Scientist: A tryptophan stands out on the target's helical face, beside a tyrosine and several arginines. The target is an Fe-S metabolism associated domain-containing protein from Idiomarinaceae, and the binder is a 69-residue minibinder.

Target: MHSNTHNTIKDGSTPNLGAPSATEILNSLQHMPGWEQRYRYVLELAKTVTPDAVEHNQSHAVRGCEAPVWLRIETTAENTLRYYTDSSSRLIRGLLVILFAPVQNQSPEHMVAFSFEDWLRSCGLQQQLTPSRSNGLFHICQHAKTSAEALL

Starting binder: QTLRELKRERRALKREYGPRLKAARARLRAARKSGDKKAIKAAEQELEDVKDLFDVLLAGYNNKIAELQ

Predicted complex (target, then binder):
Amino acid sequence: MHSNTHNTIKDGSTPNLGAPSATEILNSLQHMPGWEQRYRYVLELAKTVTPDAVEHNQSHAVRGCEAPVWLRIETTAENTLRYYTDSSSRLIRGLLVILFAPVQNQSPEHMVAFSFEDWLRSCGLQQQLTPSRSNGLFHICQHAKTSAEALL
Amino acid sequence: QTLRELKRERRALKREYGPRLKAARARLRAARKSGDKKAIKAAEQELEDVKDLFDVLLAGYNNKIAELQ
Repeated sequence: MHSNTHNTIKDGSTPNLGAPSATEILNSLQHMPGWEQRYRYVLELAKTVTPDAVEHNQSHAVRGCEAPVWLRIETTAENTLRYYTDSSSRLIRGLLVILFAPVQNQSPEHMVAFSFEDWLRSCGLQQQLTPSRSNGLFHICQHAKTSAEALL
Repeated sequence: QTLRELKRERRALKREYGPRLKAARARLRAARKSGDKKAIKAAEQELEDVKDLFDVLLAGYNNKIAELQ
């Protein structure tokens, strides 16, 4: 059953990525009034993705993206999901850290209901994306939603 | 924010990033001459980062300017 609580921000973190929580990301961005400062922060977040966070194989590859992207989804014993992402583009890598932060360690229902577009806009990052980058990012998010929906 | 202010800020962005792109390209050329594979990869990553940052910032100004025209 799909949840109607999309965009509820939960403070989950991924132990394997060392990335900040969704709450920490929002707090940081609230102190960055210019989009240049915000996107420099995105590039810094790319550094939190450890080498080999997700194996670069065909089962993890997300097709239809301009830059190579890999996604691995792990189900916990508590029936929540953990997402491990990587990309050859550092900009995309950092954006994926931000995009997946609010859904880490949450239910499959939460992922299916979550609005990534609203989240990215709340972060103040949507205005500066070309259509090609925006479409590619949301394609990855939809791939994750499809995987989560299969677990319902 | 006015159209004139946005165009001025876009010009300032180009003035900042032109030399940064030129310097990153020069560092990549120097790294390739060295043959050091780690230096080459680092310089390629730096150039990609500068290009990507410039592209998203430029798109931000272009999108806002288009909305006002």

Colleague: That is target Trp35. The binder's second helix lies across it and reaches target Arg90 and Gln127, while the first helix approaches target Glu36. All structures and effects here come from computation, not experiment.

Scientist: Is predicted binding lower or higher after E48L+L57I+E67T?

Colleague: Lower. Binder Leu57 originally rests against target Trp35 and Glu36, while both replaced glutamates only graze the target. The variant has no reliable placement, so no single swap can be blamed.

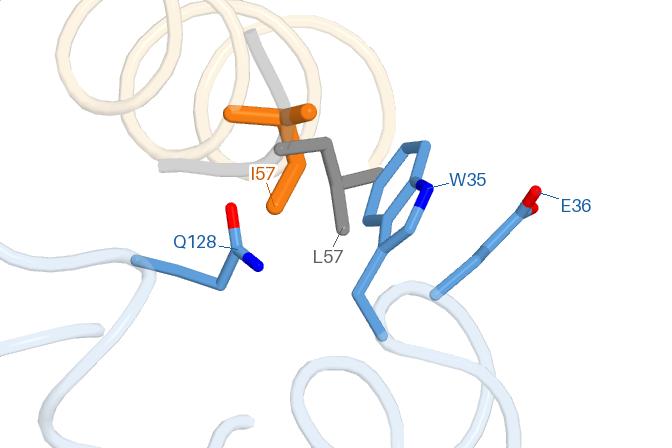
L57I near target Trp35, Glu36 and Gln128, with the old side chain gray, the new one orange and target residues blue. These views use one predicted model apiece and draw its polar contacts as dashes; a bond that most other predictions lack is treated as absent in the text.

Scientist: Is Q45Y+G60I expected to keep, gain or lose binding?

Colleague: Likely to lose it. Binder Ile60 reaches target Trp35 and Tyr39, but binder Tyr45 gives up the glutamine's hydrogen bond to target Arg90. Binder Asn63 also loses its bond to the target's Gln127 backbone.

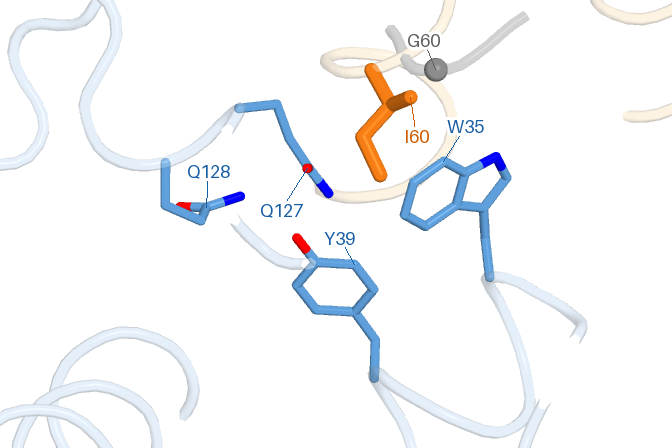
G60I beside target Trp35, Tyr39, Gln127 and Gln128.

Scientist: Does R20Y+E67L improve the fit?

Colleague: No, predicted binding worsens sharply, with no dependable pose. Removing binder Arg20 should relieve repulsion from target Arg40, so the old contacts don't explain this.

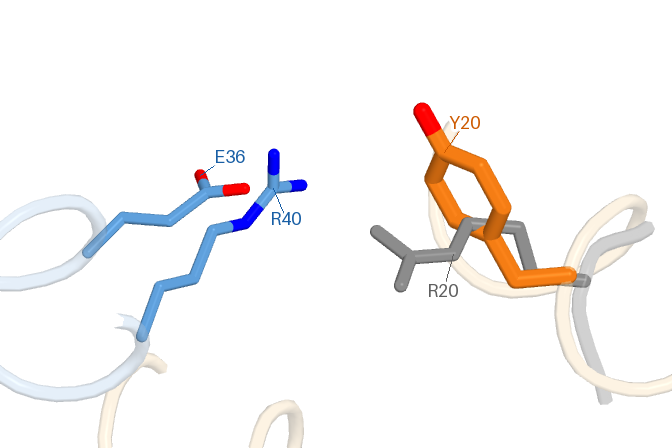
R20Y overlaid on the earlier pose, near target Glu36 and Arg40.

Scientist: How would binding shift with Q45Y+G60I+K64L?

Colleague: It would probably strengthen, making this the running best. The binder repositions: its Ile60 and Leu64 contact target Trp35 and Gln128, and its Asp49 pairs with target Lys47. Only K64L separates this from Q45Y+G60I, suggesting that leucine suits the tryptophan's nonpolar ring better than charged lysine does.

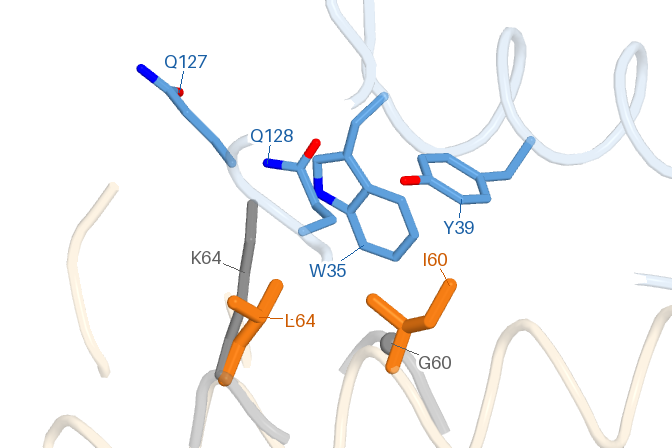
G60I and K64L near target Trp35, Tyr39, Gln127 and Gln128, with the old binder overlaid on the new pose.

Scientist: Is modelled binding lower or higher after E48I?

Colleague: Much lower, and the placement becomes uncertain. Binder Glu48 has no stable target contact in the running best, so contacts offer no explanation.

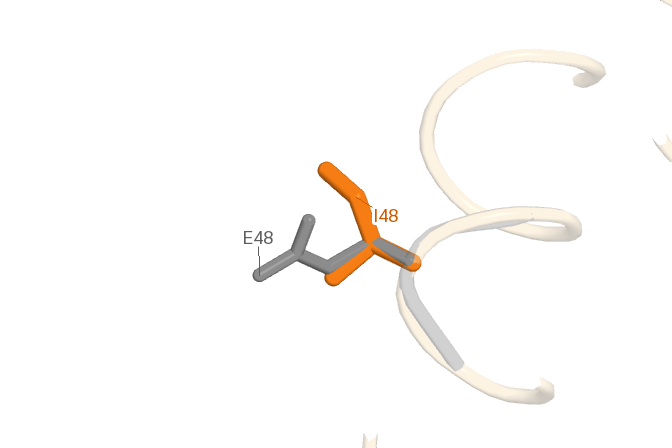
E48I overlaid on the earlier pose, with no target residue close enough to draw.

Scientist: Should Q1F+L53E keep, gain or lose binding?

Colleague: Likely to lose a great deal, with no trustworthy pose. Binder Gln1 only brushes target Trp35, but binder Leu53 leans on target Leu43, where a charge may be unwelcome.

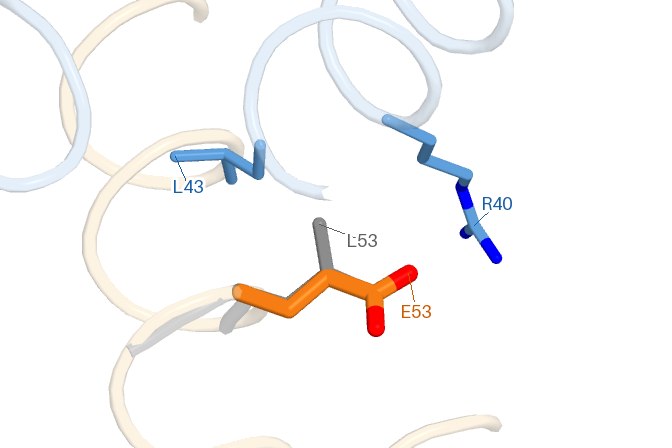
L53E overlaid on the earlier pose, near target Arg40 and Leu43.

Scientist: Does D49S+L53Q+Y61L improve complementarity?

Colleague: No, computed binding falls steeply and the pose is unresolved. The swaps remove binder Asp49's salt bridges to target Lys47 and Arg90, binder Leu53's nonpolar contact, and binder Tyr61's hydrogen bond to target Glu36. Any could matter.

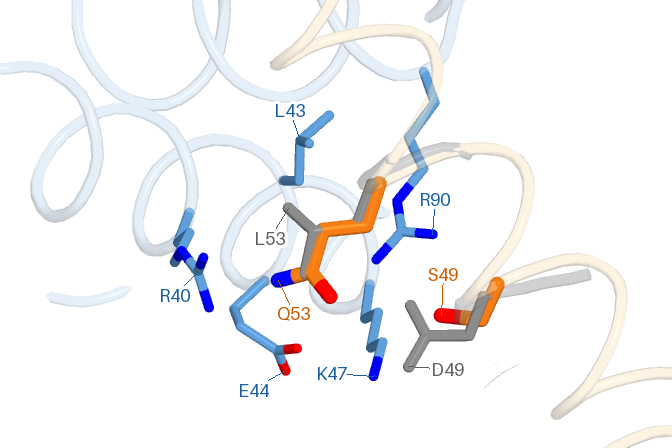
L53Q and D49S overlaid on the earlier pose, near target Leu43, Lys47 and Arg90.

Scientist: How would binding shift with the reversal I60G?

Colleague: It would probably strengthen, giving a new running best that retains Q45Y+K64L. Glycine gives up close contact with target Trp35 and Tyr39, but the binder resettles. Its Tyr45 meets target Arg90, and its Tyr17 and Arg20 engage target Glu36. The isoleucine may have obstructed that seating.

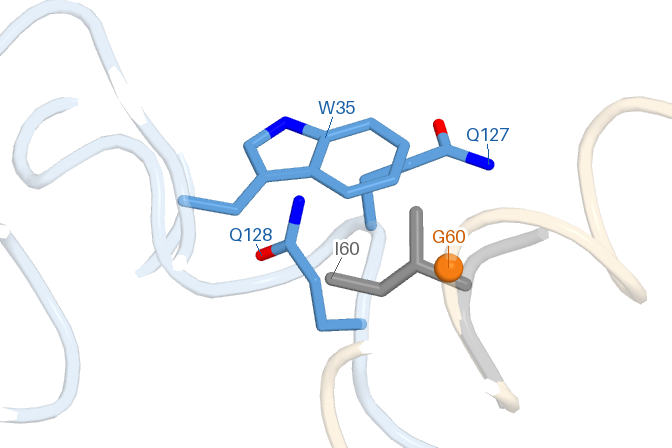
I60G near target Trp35, Gln127 and Gln128, with the old binder overlaid on the new pose.

Scientist: Is predicted binding lower or higher after E48W+L53W+N63Y?

Colleague: Far lower. Binder Trp48 trades the glutamate's bond to the target's Arg90 backbone for contacts around target Ser88. Binder Trp53 keeps the leucine's partners, while binder Tyr63 loses the asparagine's bond to target Leu129. The added bulk may cause the accompanying shift, which breaks the links to target Glu36.

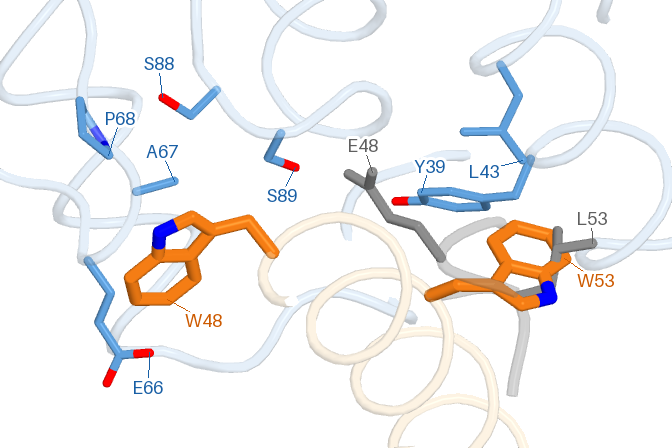
L53W and E48W near target Tyr39, Leu43, Ser88 and Ser89.

Scientist: Is A59H+G60S+E67L expected to keep, gain or lose binding?

Colleague: Likely to lose it heavily, and no convincing pose emerges. All the original residues lie lightly against target Gln127. Larger side chains at binder positions 59 and 60 might crowd that area.

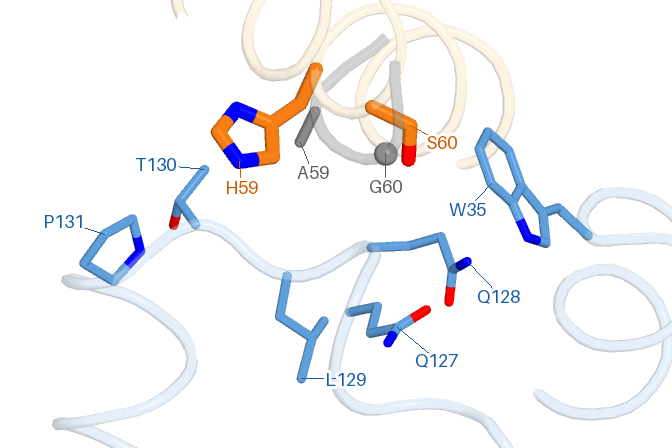
G60S and A59H near target Trp35, Gln127, Gln128 and Thr130.

Scientist: Does D52E improve the fit?

Colleague: No, predicted binding worsens greatly. Binder Asp52 sits against target Leu91. The longer glutamate bonds to that residue's backbone, but binder Glu48 loses its bond to the target's Arg90 backbone. The charge is unchanged, so length appears to matter.

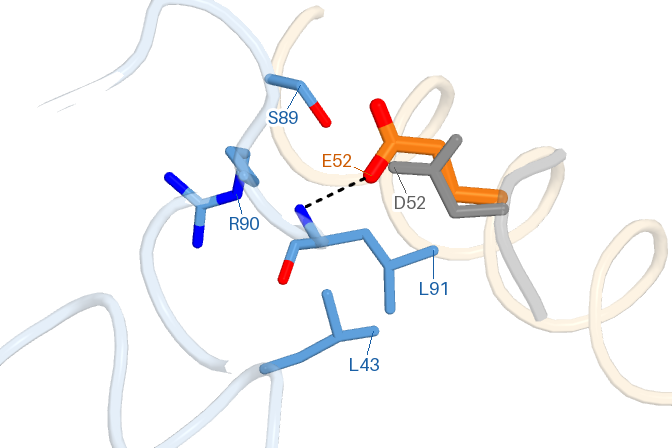
D52E beside target Arg90 and Leu91.

Scientist: How would binding shift with Y45D+V56Y+G60Y?

Colleague: It would likely weaken drastically, leaving no credible pose. Binder Tyr45's ring is lost from target Arg90, and binder Val56, against target Tyr39, grows along with its helical neighbor Gly60. Crowding is plausible but unproven.

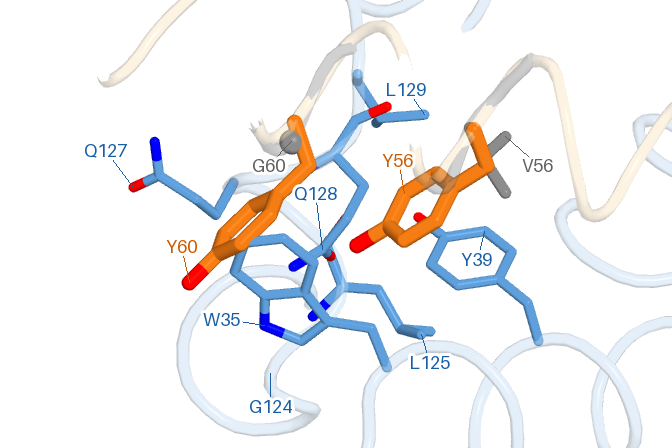
V56Y and G60Y overlaid on the earlier pose, near target Trp35, Tyr39 and Gln128.

Scientist: Is computed binding lower or higher after A59F?

Colleague: Neither; essentially the same, so it is not kept. The ring covers target Gln128, Leu129 and Thr130, and binder Asp52 and Asp55 pair with target Arg133. Binder Asn63 loses its bond to the target's Leu129 backbone, perhaps cancelling those gains.

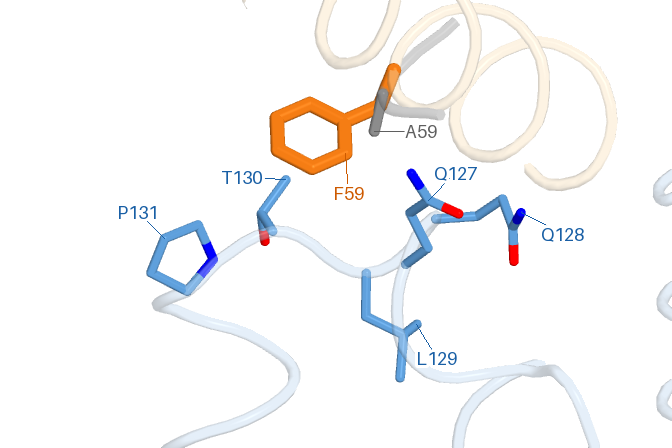
A59F beside target Gln128, Leu129 and Thr130.

Scientist: Should E67H keep, gain or lose binding?

Colleague: Likely to lose a lot. Binder Glu67 only skims target Gln127, and histidine finds no steady partner. The harm may be indirect, since binder Asn63 releases the target's Gln127 backbone and binder Leu53 leaves target Leu43.

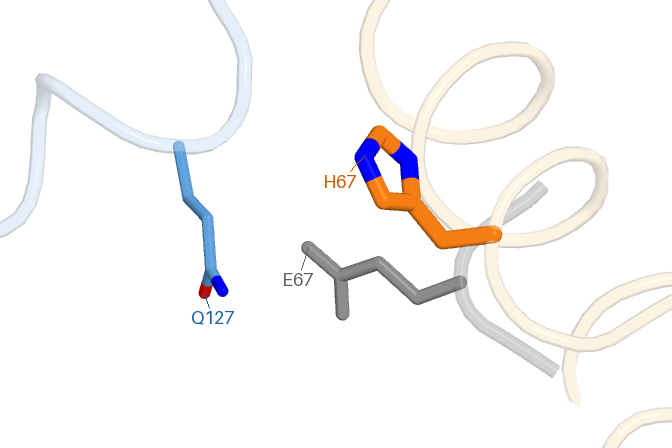
E67H near target Gln127.

Scientist: Does L53M+V56W improve complementarity?

Colleague: Yes, predicted binding improves greatly, and this becomes the running best. Where valine touched only target Tyr39, binder Trp56 nestles among target Trp35, Arg38, Tyr39, Val42, Leu91, Leu125 and Gln128. It also hydrogen-bonds to that glutamine and the target's Trp35 backbone. Binder Met53 leaves target Arg40 and Leu43 for Glu36, keeping Tyr39. Binder Tyr45 and Glu48 add polar links to target Arg90, though the first helix releases target Glu36. Filling the pocket looks important, but neither swap is tested alone.

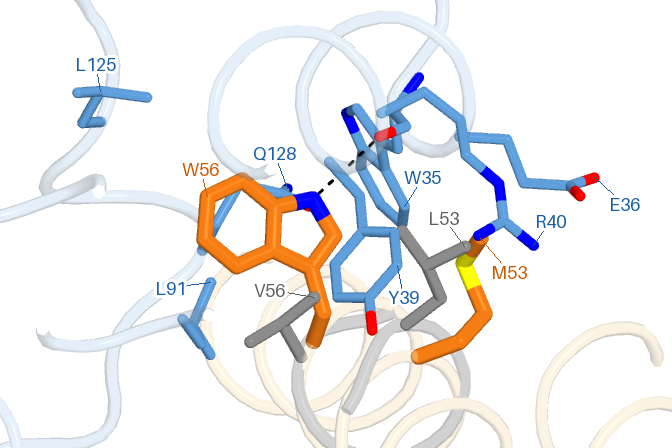
V56W and L53M among target Trp35, Glu36, Tyr39, Leu91, Leu125 and Gln128.

Scientist: How would binding shift with M53L+W56H?

Colleague: It would likely weaken severely. Binder Leu53 regains its old partners. Binder His56 touches target Tyr39 and Leu91 and bonds to target Arg133, but abandons most of the pocket, perhaps being too small and polar. The binder moves, and its Tyr45 and Glu48 lose hydrogen bonds to target Arg90.

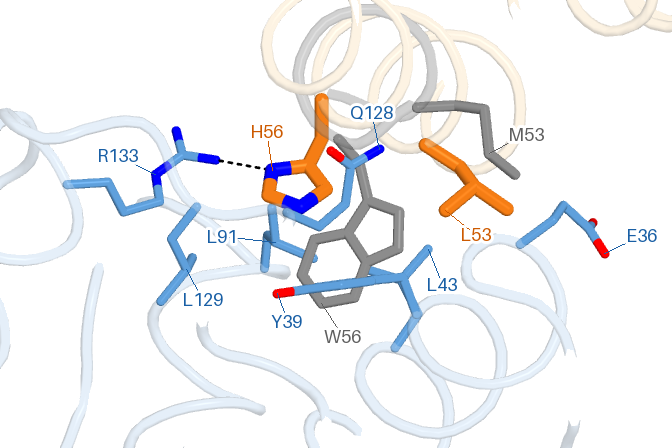
W56H and M53L near target Tyr39, Leu43, Leu91 and Arg133.

Scientist: Is modelled binding lower or higher after D49T+W56F+G60Q?

Colleague: Much lower, with no reliable placement. Binder Asp49's salt bridge to target Arg40 is removed, and phenylalanine lacks tryptophan's hydrogen-bonding nitrogen. Glutamine may also crowd binder position 60, whose backbone bonds to target Gln127.

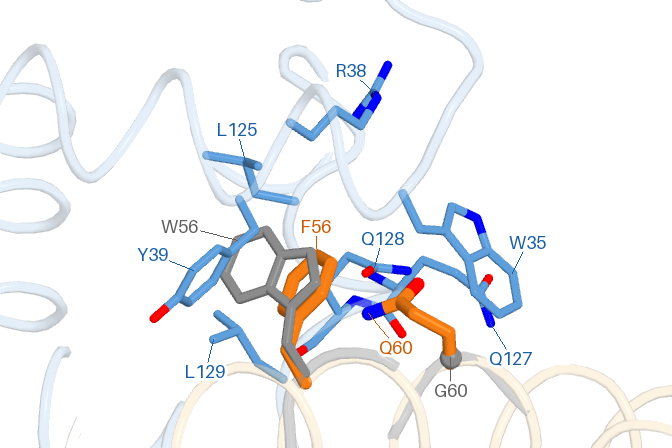
W56F and G60Q overlaid on the earlier pose, near target Trp35, Tyr39 and Gln127.

Scientist: Is W56T+Y61R+L64Y expected to keep, gain or lose binding?

Colleague: Likely to lose it substantially, and the pose is undetermined. Binder Trp56, Tyr61 and Leu64 all contact target Trp35, so that whole patch changes at once. Threonine is presumably too small for the pocket.

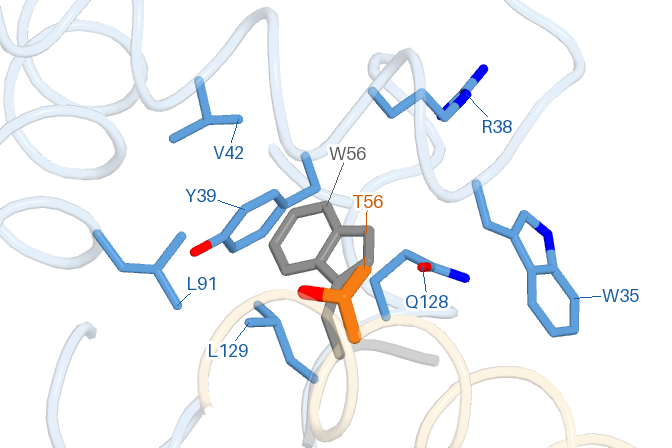
W56T overlaid on the earlier pose, near target Trp35, Tyr39, Val42 and Leu91.

Scientist: Which design is best overall?

Colleague: The one carrying Q45Y+L53M+V56W+K64L. It has a confidently modelled interface and is predicted to bind far better than the start.

Final binder: QTLRELKRERRALKREYGPRLKAARARLRAARKSGDKKAIKAAEYELEDVKDMFDWLLAGYNNLIAELQ

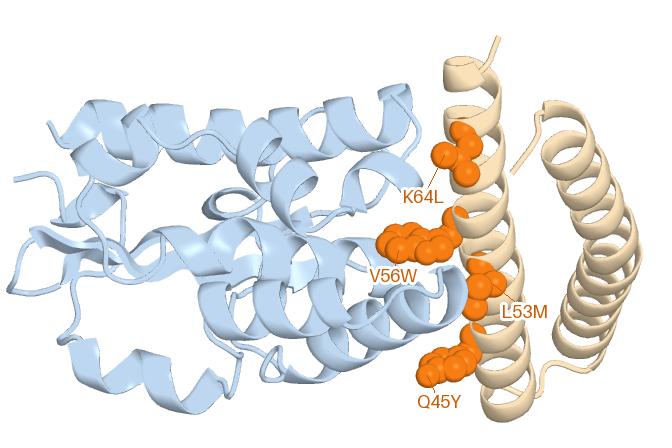
The final complex, with the target pale blue, the binder pale orange and side chains that differ from the start as orange spheres.

Scientist: What does this target want from a binder?

Colleague: The predictions favor tryptophan at binder position 56, filling the pocket between target Trp35, Tyr39 and Leu91, with flexible, nonpolar Met53 alongside. Binder Leu57, Tyr61 and Leu64 give target Trp35 a hydrophobic cover.

On one flank, they favor binder Tyr45 and Glu48 against target Arg90, binder Asp49 linking to target Tyr39 and Arg40, and short Asp52 beside target Leu91. On the other, binder Gly60 leaves room, and binder Asn63 hydrogen-bonds to the target's Gln127 and Leu129 backbone.

They argue against bulk at binder position 60, lengthening Asp52, and replacing Glu48 or Glu67, even where those glutamates seem idle. Polar residues at binder position 53 and smaller ones in place of Trp56 also fare poorly, though that evidence comes only from combined swaps.